Minibinder variants against Thiothrix peptidase M52

The target is peptidase M52 from Thiothrix. Its site combines an exposed β-strand with a neighbouring helical face, where nonpolar side chains lie among charged ones.

Target sequence: MLVLGIGNSLLQDEGIGIHLLHFMQKHFPAFPDVTYLDGGTLSFTLAGDIEEHDHLLVLDAVELHAKPGTLCCYENEAMDHFLGTSKRSAHEVGLLDLMDIARLTEHLPQHRALIGIQYQTFGWGEQPTAKVKHNIPLAGRLAASVLQKWEFAAHPPCSLATAVPTLESVK

Starting minibinder, 68 residues: GRRVLIRAGGYIVDIELSFLNGDSEGRVIIINVEPEDEAEADQLTEEDHDEWIDATMAVVRAFFFSNQ

Computed backbone of the complex, before any changes:
Amino acid sequence: MLVLGIGNSLLQDEGIGIHLLHFMQKHFPAFPDVTYLDGGTLSFTLAGDIEEHDHLLVLDAVELHAKPGTLCCYENEAMDHFLGTSKRSAHEVGLLDLMDIARLTEHLPQHRALIGIQYQTFGWGEQPTAKVKHNIPLAGRLAASVLQKWEFAAHPPCSLATAVPTLESVK
Amino acid sequence: GRRVLIRAGGYIVDIELSFLNGDSEGRVIIINVEPEDEAEADQLTEEDHDEWIDATMAVVRAFFFSNQ
């Protein structure tokens, strides 16, 4: 499973994906077979990394035309549709290009999701705005639940009575 | 789609749960959270913060792990 954080952590909310990636690495290090990758502001060399995985979770700042801090999760074809509309992801153009390369080579990850937070501003600063920062723990738990769902689909438990583990709290 | 409104920890959480094209592919989750009373927002604690997150995740997990 590939977890790809996107953004520039020097520009406040443009760094949402990077801050969320670091949160995930700190609080959920025990996920089996997970690669955490800082994608920066994207380059075409990431196409290989995307094509090498069946599961892709992208973490980014998004434009939802909603209050700052609003969270989203778009799975599979919902992710494709969301990115196919203009001005939806802060790094939409680069991400769409990478996904199109993977699609044309028939290696687009069949299990894919975008977790995003509606940004407030892209000013100079190494921290997200307060509204965005407040919601990073929920976004991290949402991301972990997506990974957990994918892990259970790949490695179903022997008993249905134990199908839903709880991930450890951030605290 | 489904819309759930939660009041927990002094926050109001608005959760939208849907599928692309109704009932076929790809889950969509949209979550907005605001203090229930902006005038008292500064009095909310870290424990209040944990409370609304836990309540929100209960709804989200039910959506992810519902039987199909």

All structures and binding outcomes here come from computation, not experiment.

At the start, binder R27, I29 and I31, on the third strand, pair backbone to backbone with target E75, C73 and L71. The binder's helix lays I53, T56, M57, F64 and F65 along the target surface from L138 to F152. Each design mutates the parent sequence, meaning the best binder so far.

1. The complex with G26→S/I30→Y/D50→Q is predicted to be tighter than with the starting sequence. In the binder's loop, S26 adds a hydrogen bond to the backbone of target E77. On the strand, Y30 keeps the isoleucine's packing against target C72 and Y74, reaches target L64 and hydrogen-bonds to Y74. Helix residue Q50 only grazes target R141. The added hydrogen bonds and packing may help, but no mutation is isolated. All three carry forward.

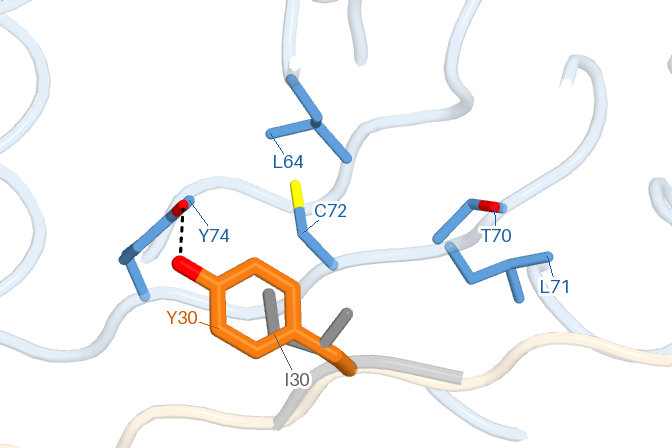
I30→Y, with the old side chain gray, the new one orange, and target L64, C72, Y74 and their neighbours blue. The close-ups each come from a single predicted structure, whose polar contacts are dashed; some don't hold up in repeat predictions, and the text doesn't count them.

2. The S26→N/Y30→I variant is modelled to be about as good a binder as the parent sequence, which stays. Binder N26 keeps the bond to the backbone of target E77 and also rests against that residue. I30 gives up target L64 and the hydrogen bond to target Y74, so those contacts are either dispensable or offset by N26.

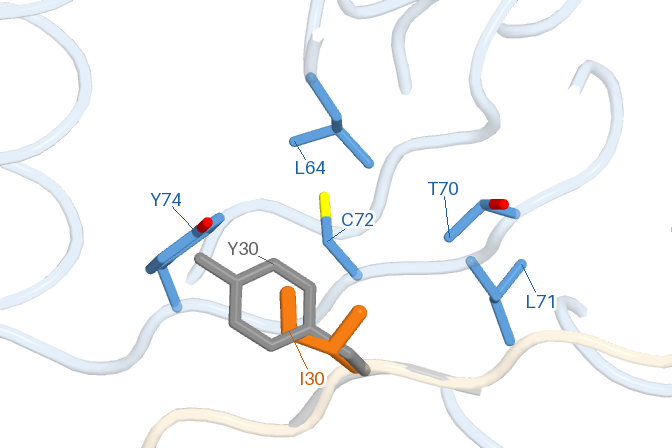
Y30→I beside target L64, C72 and Y74.

3. The E25→S/Y30→I variant is expected to bind about as well as the parent sequence, and is not kept. Binder loop position 25 bonds to target N76 through its backbone, which serine does equally well. I30 retains packing only against target C72, again suggesting that the tyrosine is not essential.

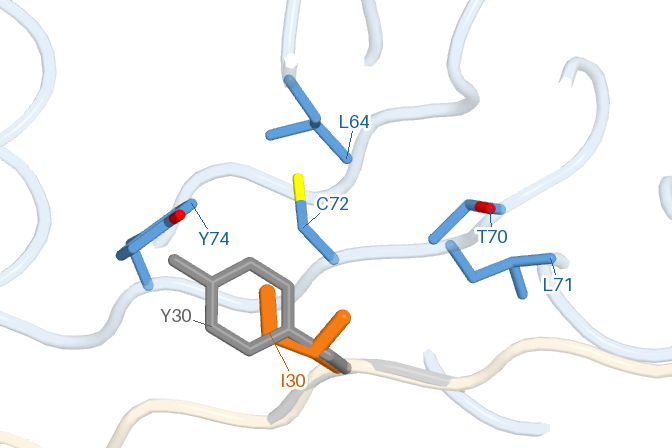
Y30→I near target L64, T70, L71, C72 and Y74.

4. With E25→R/E34→D/R61→E, the modelled complex seems about as tightly bound. Binder R25 adds a hydrogen bond to the backbone of target Q110, and D34 forms a salt bridge with target K67. On the helix, E61 loses the arginine's hydrogen bonds to target S145 and Q148. Gains and losses may cancel, and the parent sequence stands.

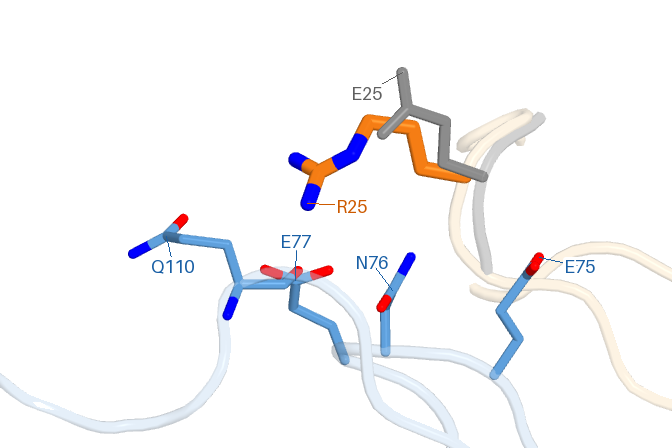
E25→R with target N76, E77 and Q110.

5. Flag on W52→M: a predicted affinity gain. The tryptophan on the binder's helix lies against target H134 and L138, whereas methionine only brushes L138. Binder H49 and I53 now pack against target P137, although H49 and R61 each lose a hydrogen bond and I31 leaves target L138. Removing the bulky ring may let the helix settle more favourably, an inference that the mixed contact changes cannot confirm. M52 joins the parent sequence.

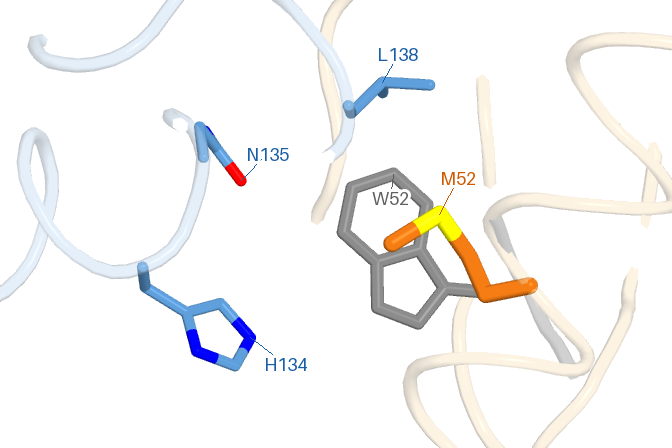
W52→M facing target H134, N135 and L138.

6. With D23→E, predicted binding stays put. The longer side chain in the binder's loop brings its negative charge near target E77, while binder S26 switches its hydrogen bond from that residue's backbone to its side chain. Any repulsion appears tolerable, but the mutation is not kept.

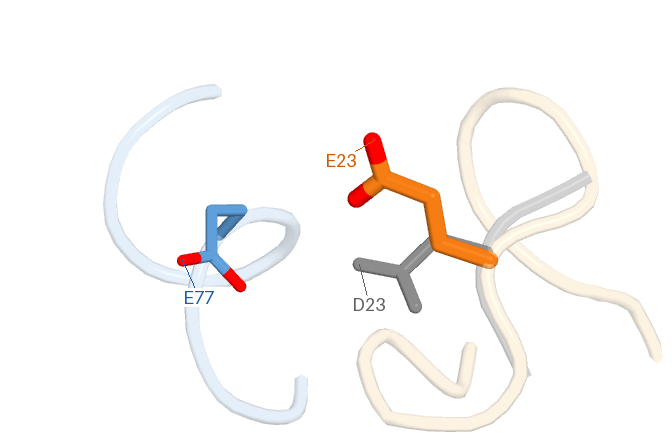
D23→E next to target E77.

7. The complex bearing S24→P/S26→G is computed to be about as tight as that of the parent sequence. Binder position 24 makes no lasting target contact with either side chain, and G26 loses the bond to the backbone of target E77. That bond may matter little, or proline may compensate by stiffening the loop. Neither mutation carries forward from this design.

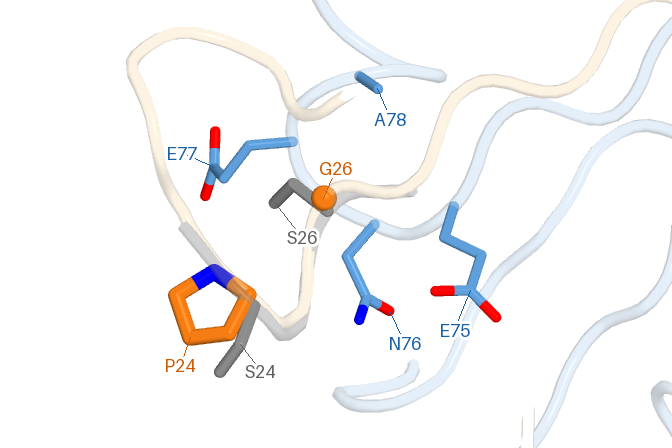
S24→P/S26→G alongside target E75, N76, E77 and A78.

8. As a binder, the I29→W/F64→R variant is predicted to roughly match the parent sequence, which is retained. W29 preserves the strand pairing with target C73 and adds a hydrogen bond to target E75. Binder R64 trades packing against target L142, S145 and V146 for a salt bridge to E75, while sitting near the like charge of target K149. The new polar contacts may balance those costs.

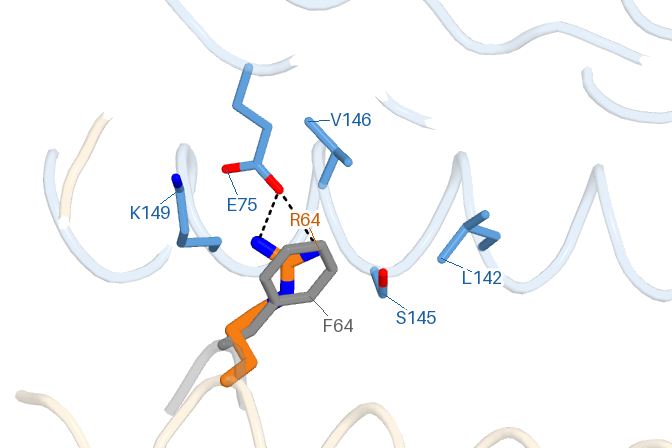
F64→R among target E75, L142, S145, V146 and K149.

9. The S24→P/F64→L variant is expected to bind more avidly than the parent sequence. Near the end of the binder's helix, leucine keeps contact with target S145 and V146 but lacks the ring's reach to target L142 and K149. Binder R61 regains its hydrogen bond to S145, and P24 just skims target E75. A smaller nonpolar side chain may fit better and a stiffer loop may help, but their shares are unresolved. Both mutations enter the parent sequence.

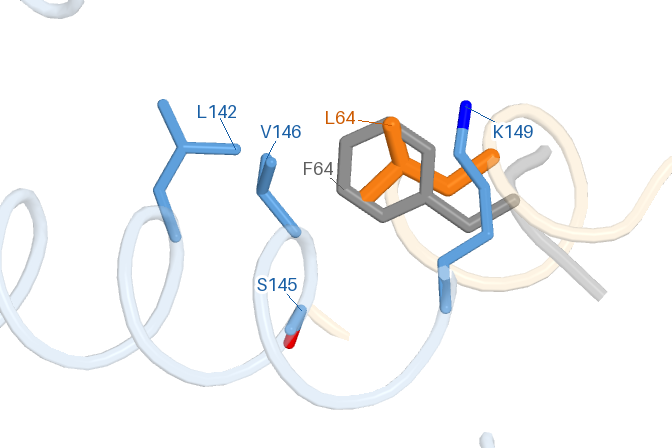
F64→L against target L142, S145, V146 and K149.

10. With R27→K/M52→L, the predicted complex seems about as tightly bound, so the parent sequence stays. Binder K27 keeps the backbone pairing with target E75 but loses the salt bridge, and L52 has no persistent target contact. Neither that bridge nor direct contact from position 52 appears necessary.

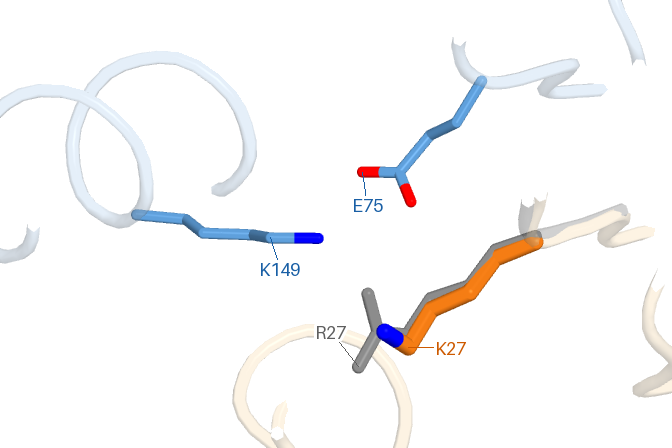
R27→K near target E75 and K149.

11. Flag on R27→D/D54→R: little change in computed affinity, and neither is kept. Binder D27 now faces a like charge at target E75 but forms a salt bridge with target K149, and its backbone pairing survives. On the helix, R54 loses the aspartate's bridge to target R141. Having both an acid and a base nearby may explain why position 27 accepts either charge.

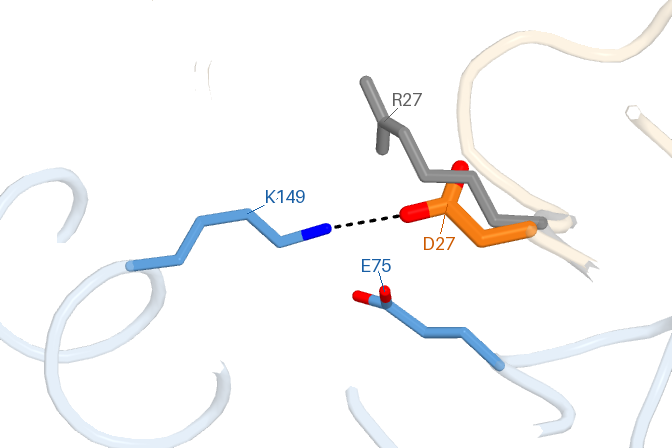
R27→D with target E75 and K149.

12. Modelled binding holds steady with R7→P/E34→H. Position 7, on the binder's first strand, has no lasting target contact before or after. H34 loses the glutamate's salt bridge to target K131, suggesting that this peripheral pair contributes little. The parent sequence is unchanged.

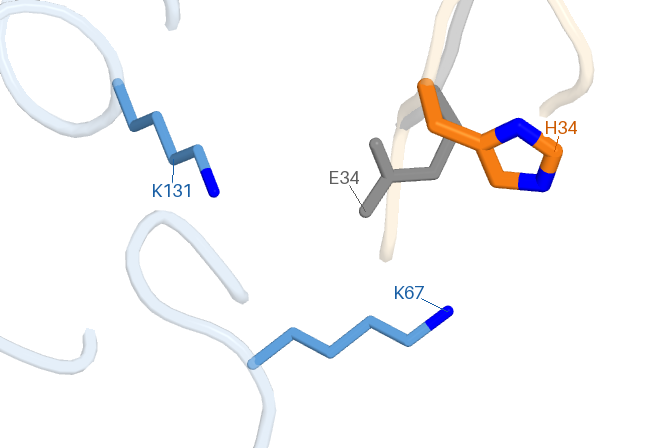
E34→H near target K67 and K131.

13. The complex with P24→I/V59→E is predicted to be much like that of the parent sequence in strength. Binder I24 grazes target E75 as proline does, and helix position 59 makes no stable contact as valine or glutamate. Proline's rigidity therefore does not look essential here. Both mutations are set aside.

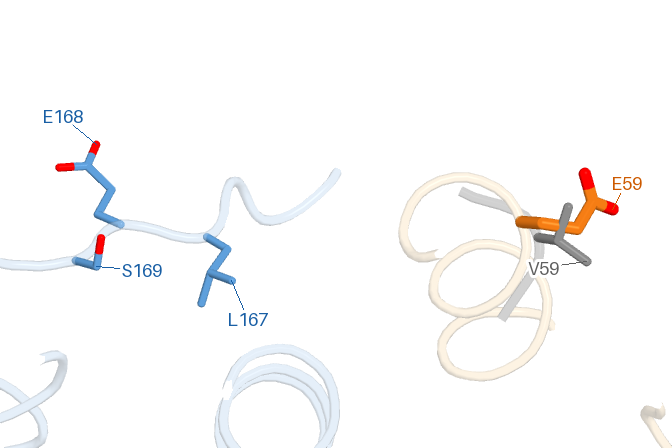
V59→E with target L167, E168 and S169.

14. The L5→V/I29→V/M57→L variant is computed to be about as good a binder as the parent sequence, which stands. Binder position 5 lies off the interface, V29 still pairs with target C73, and L57 covers target L138, R141 and L142 as methionine does. These conservative swaps appear to preserve the nonpolar fit, although binder L64 loses contact with target V146.

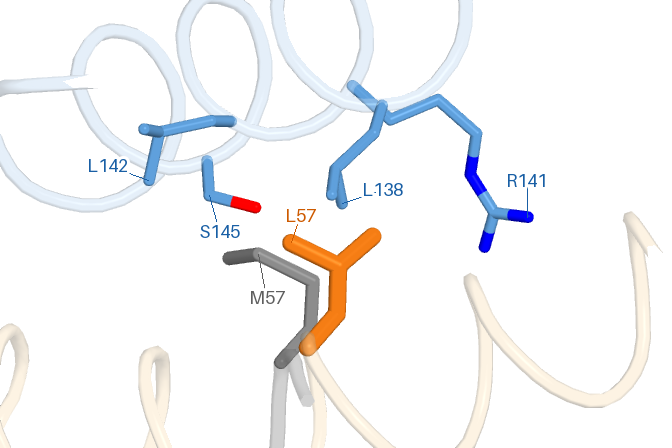
M57→L against target L138, R141, L142 and S145.

15. The A58→K variant is expected to bind about as well as the parent sequence. Neither side chain at this binder helix position engages the target consistently, which probably explains why the added charge makes little difference. Alanine stays.

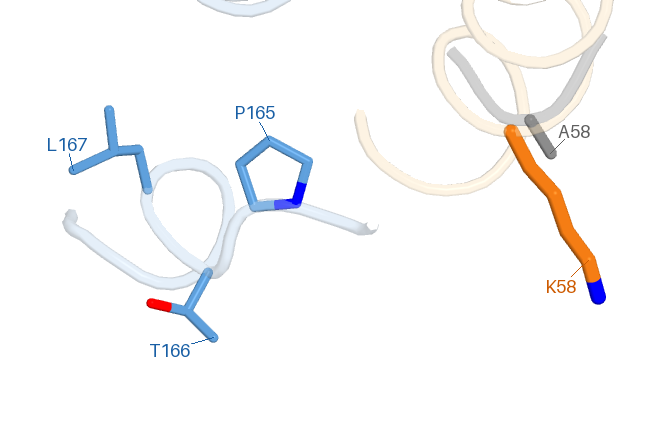
A58→K with target P165, T166 and L167.

16. With R27→H/I29→K, the modelled complex seems far more loosely bound. Binder positions 27 and 29 lose their backbone pairing with target E75 and C73, and binder V28 pairs with C73 instead, suggesting that the strand slips out of register. The preceding loop also loses its hydrogen bonds to target N76 and E77. Since valine and tryptophan are tolerated at 29, placing a charge in this nonpolar spot is a plausible cause, but H27 may share the responsibility. The parent sequence is retained.

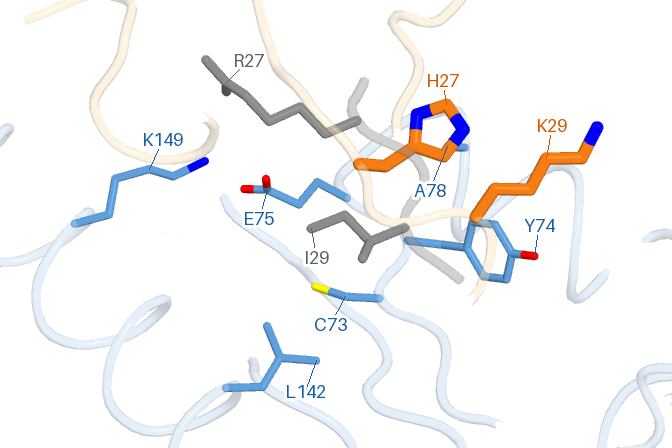
R27→H/I29→K around target C73, Y74, E75 and A78.

17. Flag on N32→E: predicted to be neutral for affinity. This binder strand position exchanges a hydrogen bond to target T70 for packing against target K67, without forming a salt bridge. The trade appears even, and asparagine stays.

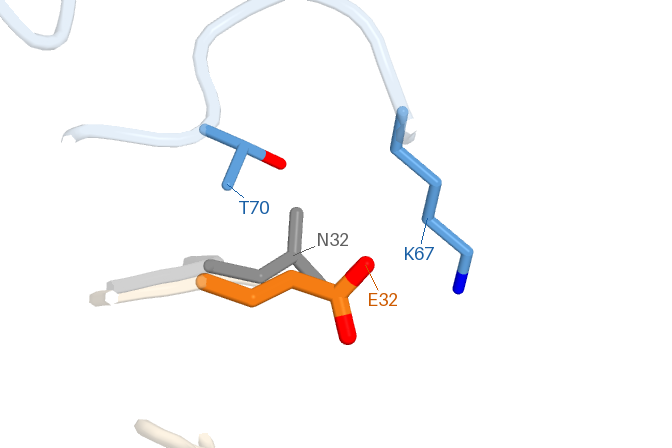
N32→E beside target K67 and T70.

18. With L5→I, computed binding stays level. Both isomers sit on the binder's first strand without sustained target contact, so the interface probably changes little. The mutation is not carried forward.

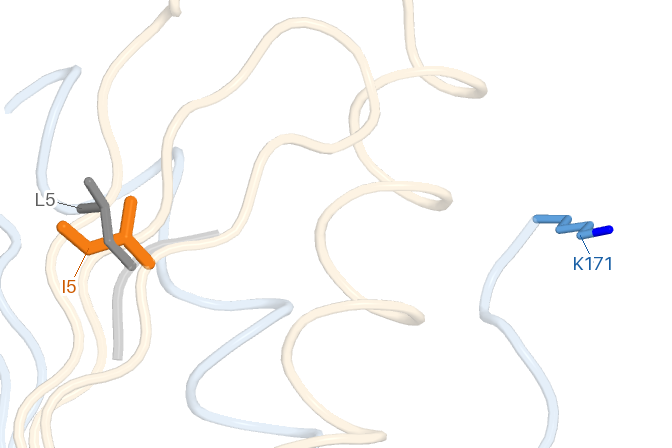
L5→I with target K171.

19. The complex bearing S26→N is predicted to be about as tight as that of the parent sequence. Asparagine preserves the hydrogen bond to the backbone of target E77 and adds packing there, while binder L20 loses its own contact with E77. One contact may simply replace the other, and serine remains.

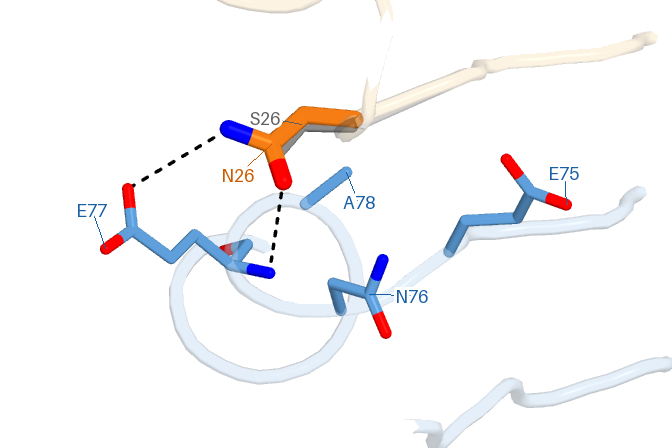
S26→N alongside target E75, N76, E77 and A78.

The best overall is design 9, which carries S24→P/G26→S/I30→Y/D50→Q/W52→M/F64→L and is predicted to bind far better than the starting sequence.

Final sequence: GRRVLIRAGGYIVDIELSFLNGDPESRVIYINVEPEDEAEADQLTEEDHQEMIDATMAVVRAFLFSNQ

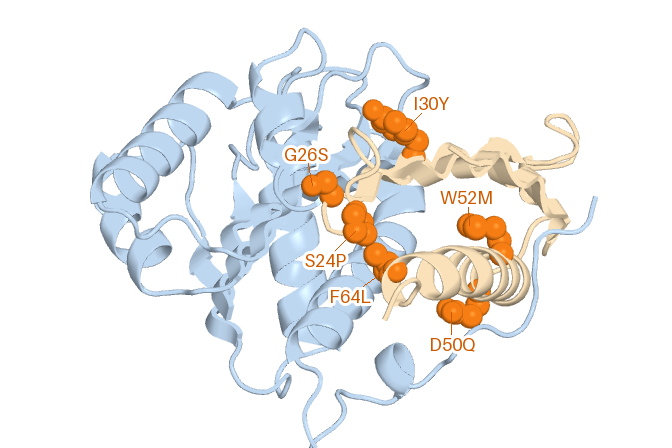
The whole final complex, with the target pale blue, the binder pale orange and the side chains that differ from the start as orange spheres.

The predictions favour a binder that pairs a strand with the target's exposed strand and lays a helix alongside. Binder positions 27, 29 and 31 supply the backbone pairing with target E75, C73 and L71. Position 29 suits nonpolar side chains, from valine to tryptophan, while 27 accepts arginine, lysine or aspartate. Tyrosine at 30 and serine or asparagine at 26 add hydrogen bonds, though neither position is shown to be decisive alone.

On the binder's helix, the favoured design uses I53, T56 and M57 to cover the patch around target L138, with leucine also tolerated at 57. Binder Y11 and H49 meet target H134, R61 hydrogen-bonds to target S145 and Q148, and F65 rests against target Q148, K149 and F152. Methionine over tryptophan at binder position 52 is the only predicted gain traced to a single mutation, while leucine at 64 is favoured in combination with P24.

Individual salt bridges and positions off the interface appear to offer little leverage. The predictions argue against a bulky ring at binder position 52 and, most strongly, against changes that disturb the strand register, as histidine at 27 together with lysine at 29 appears to do.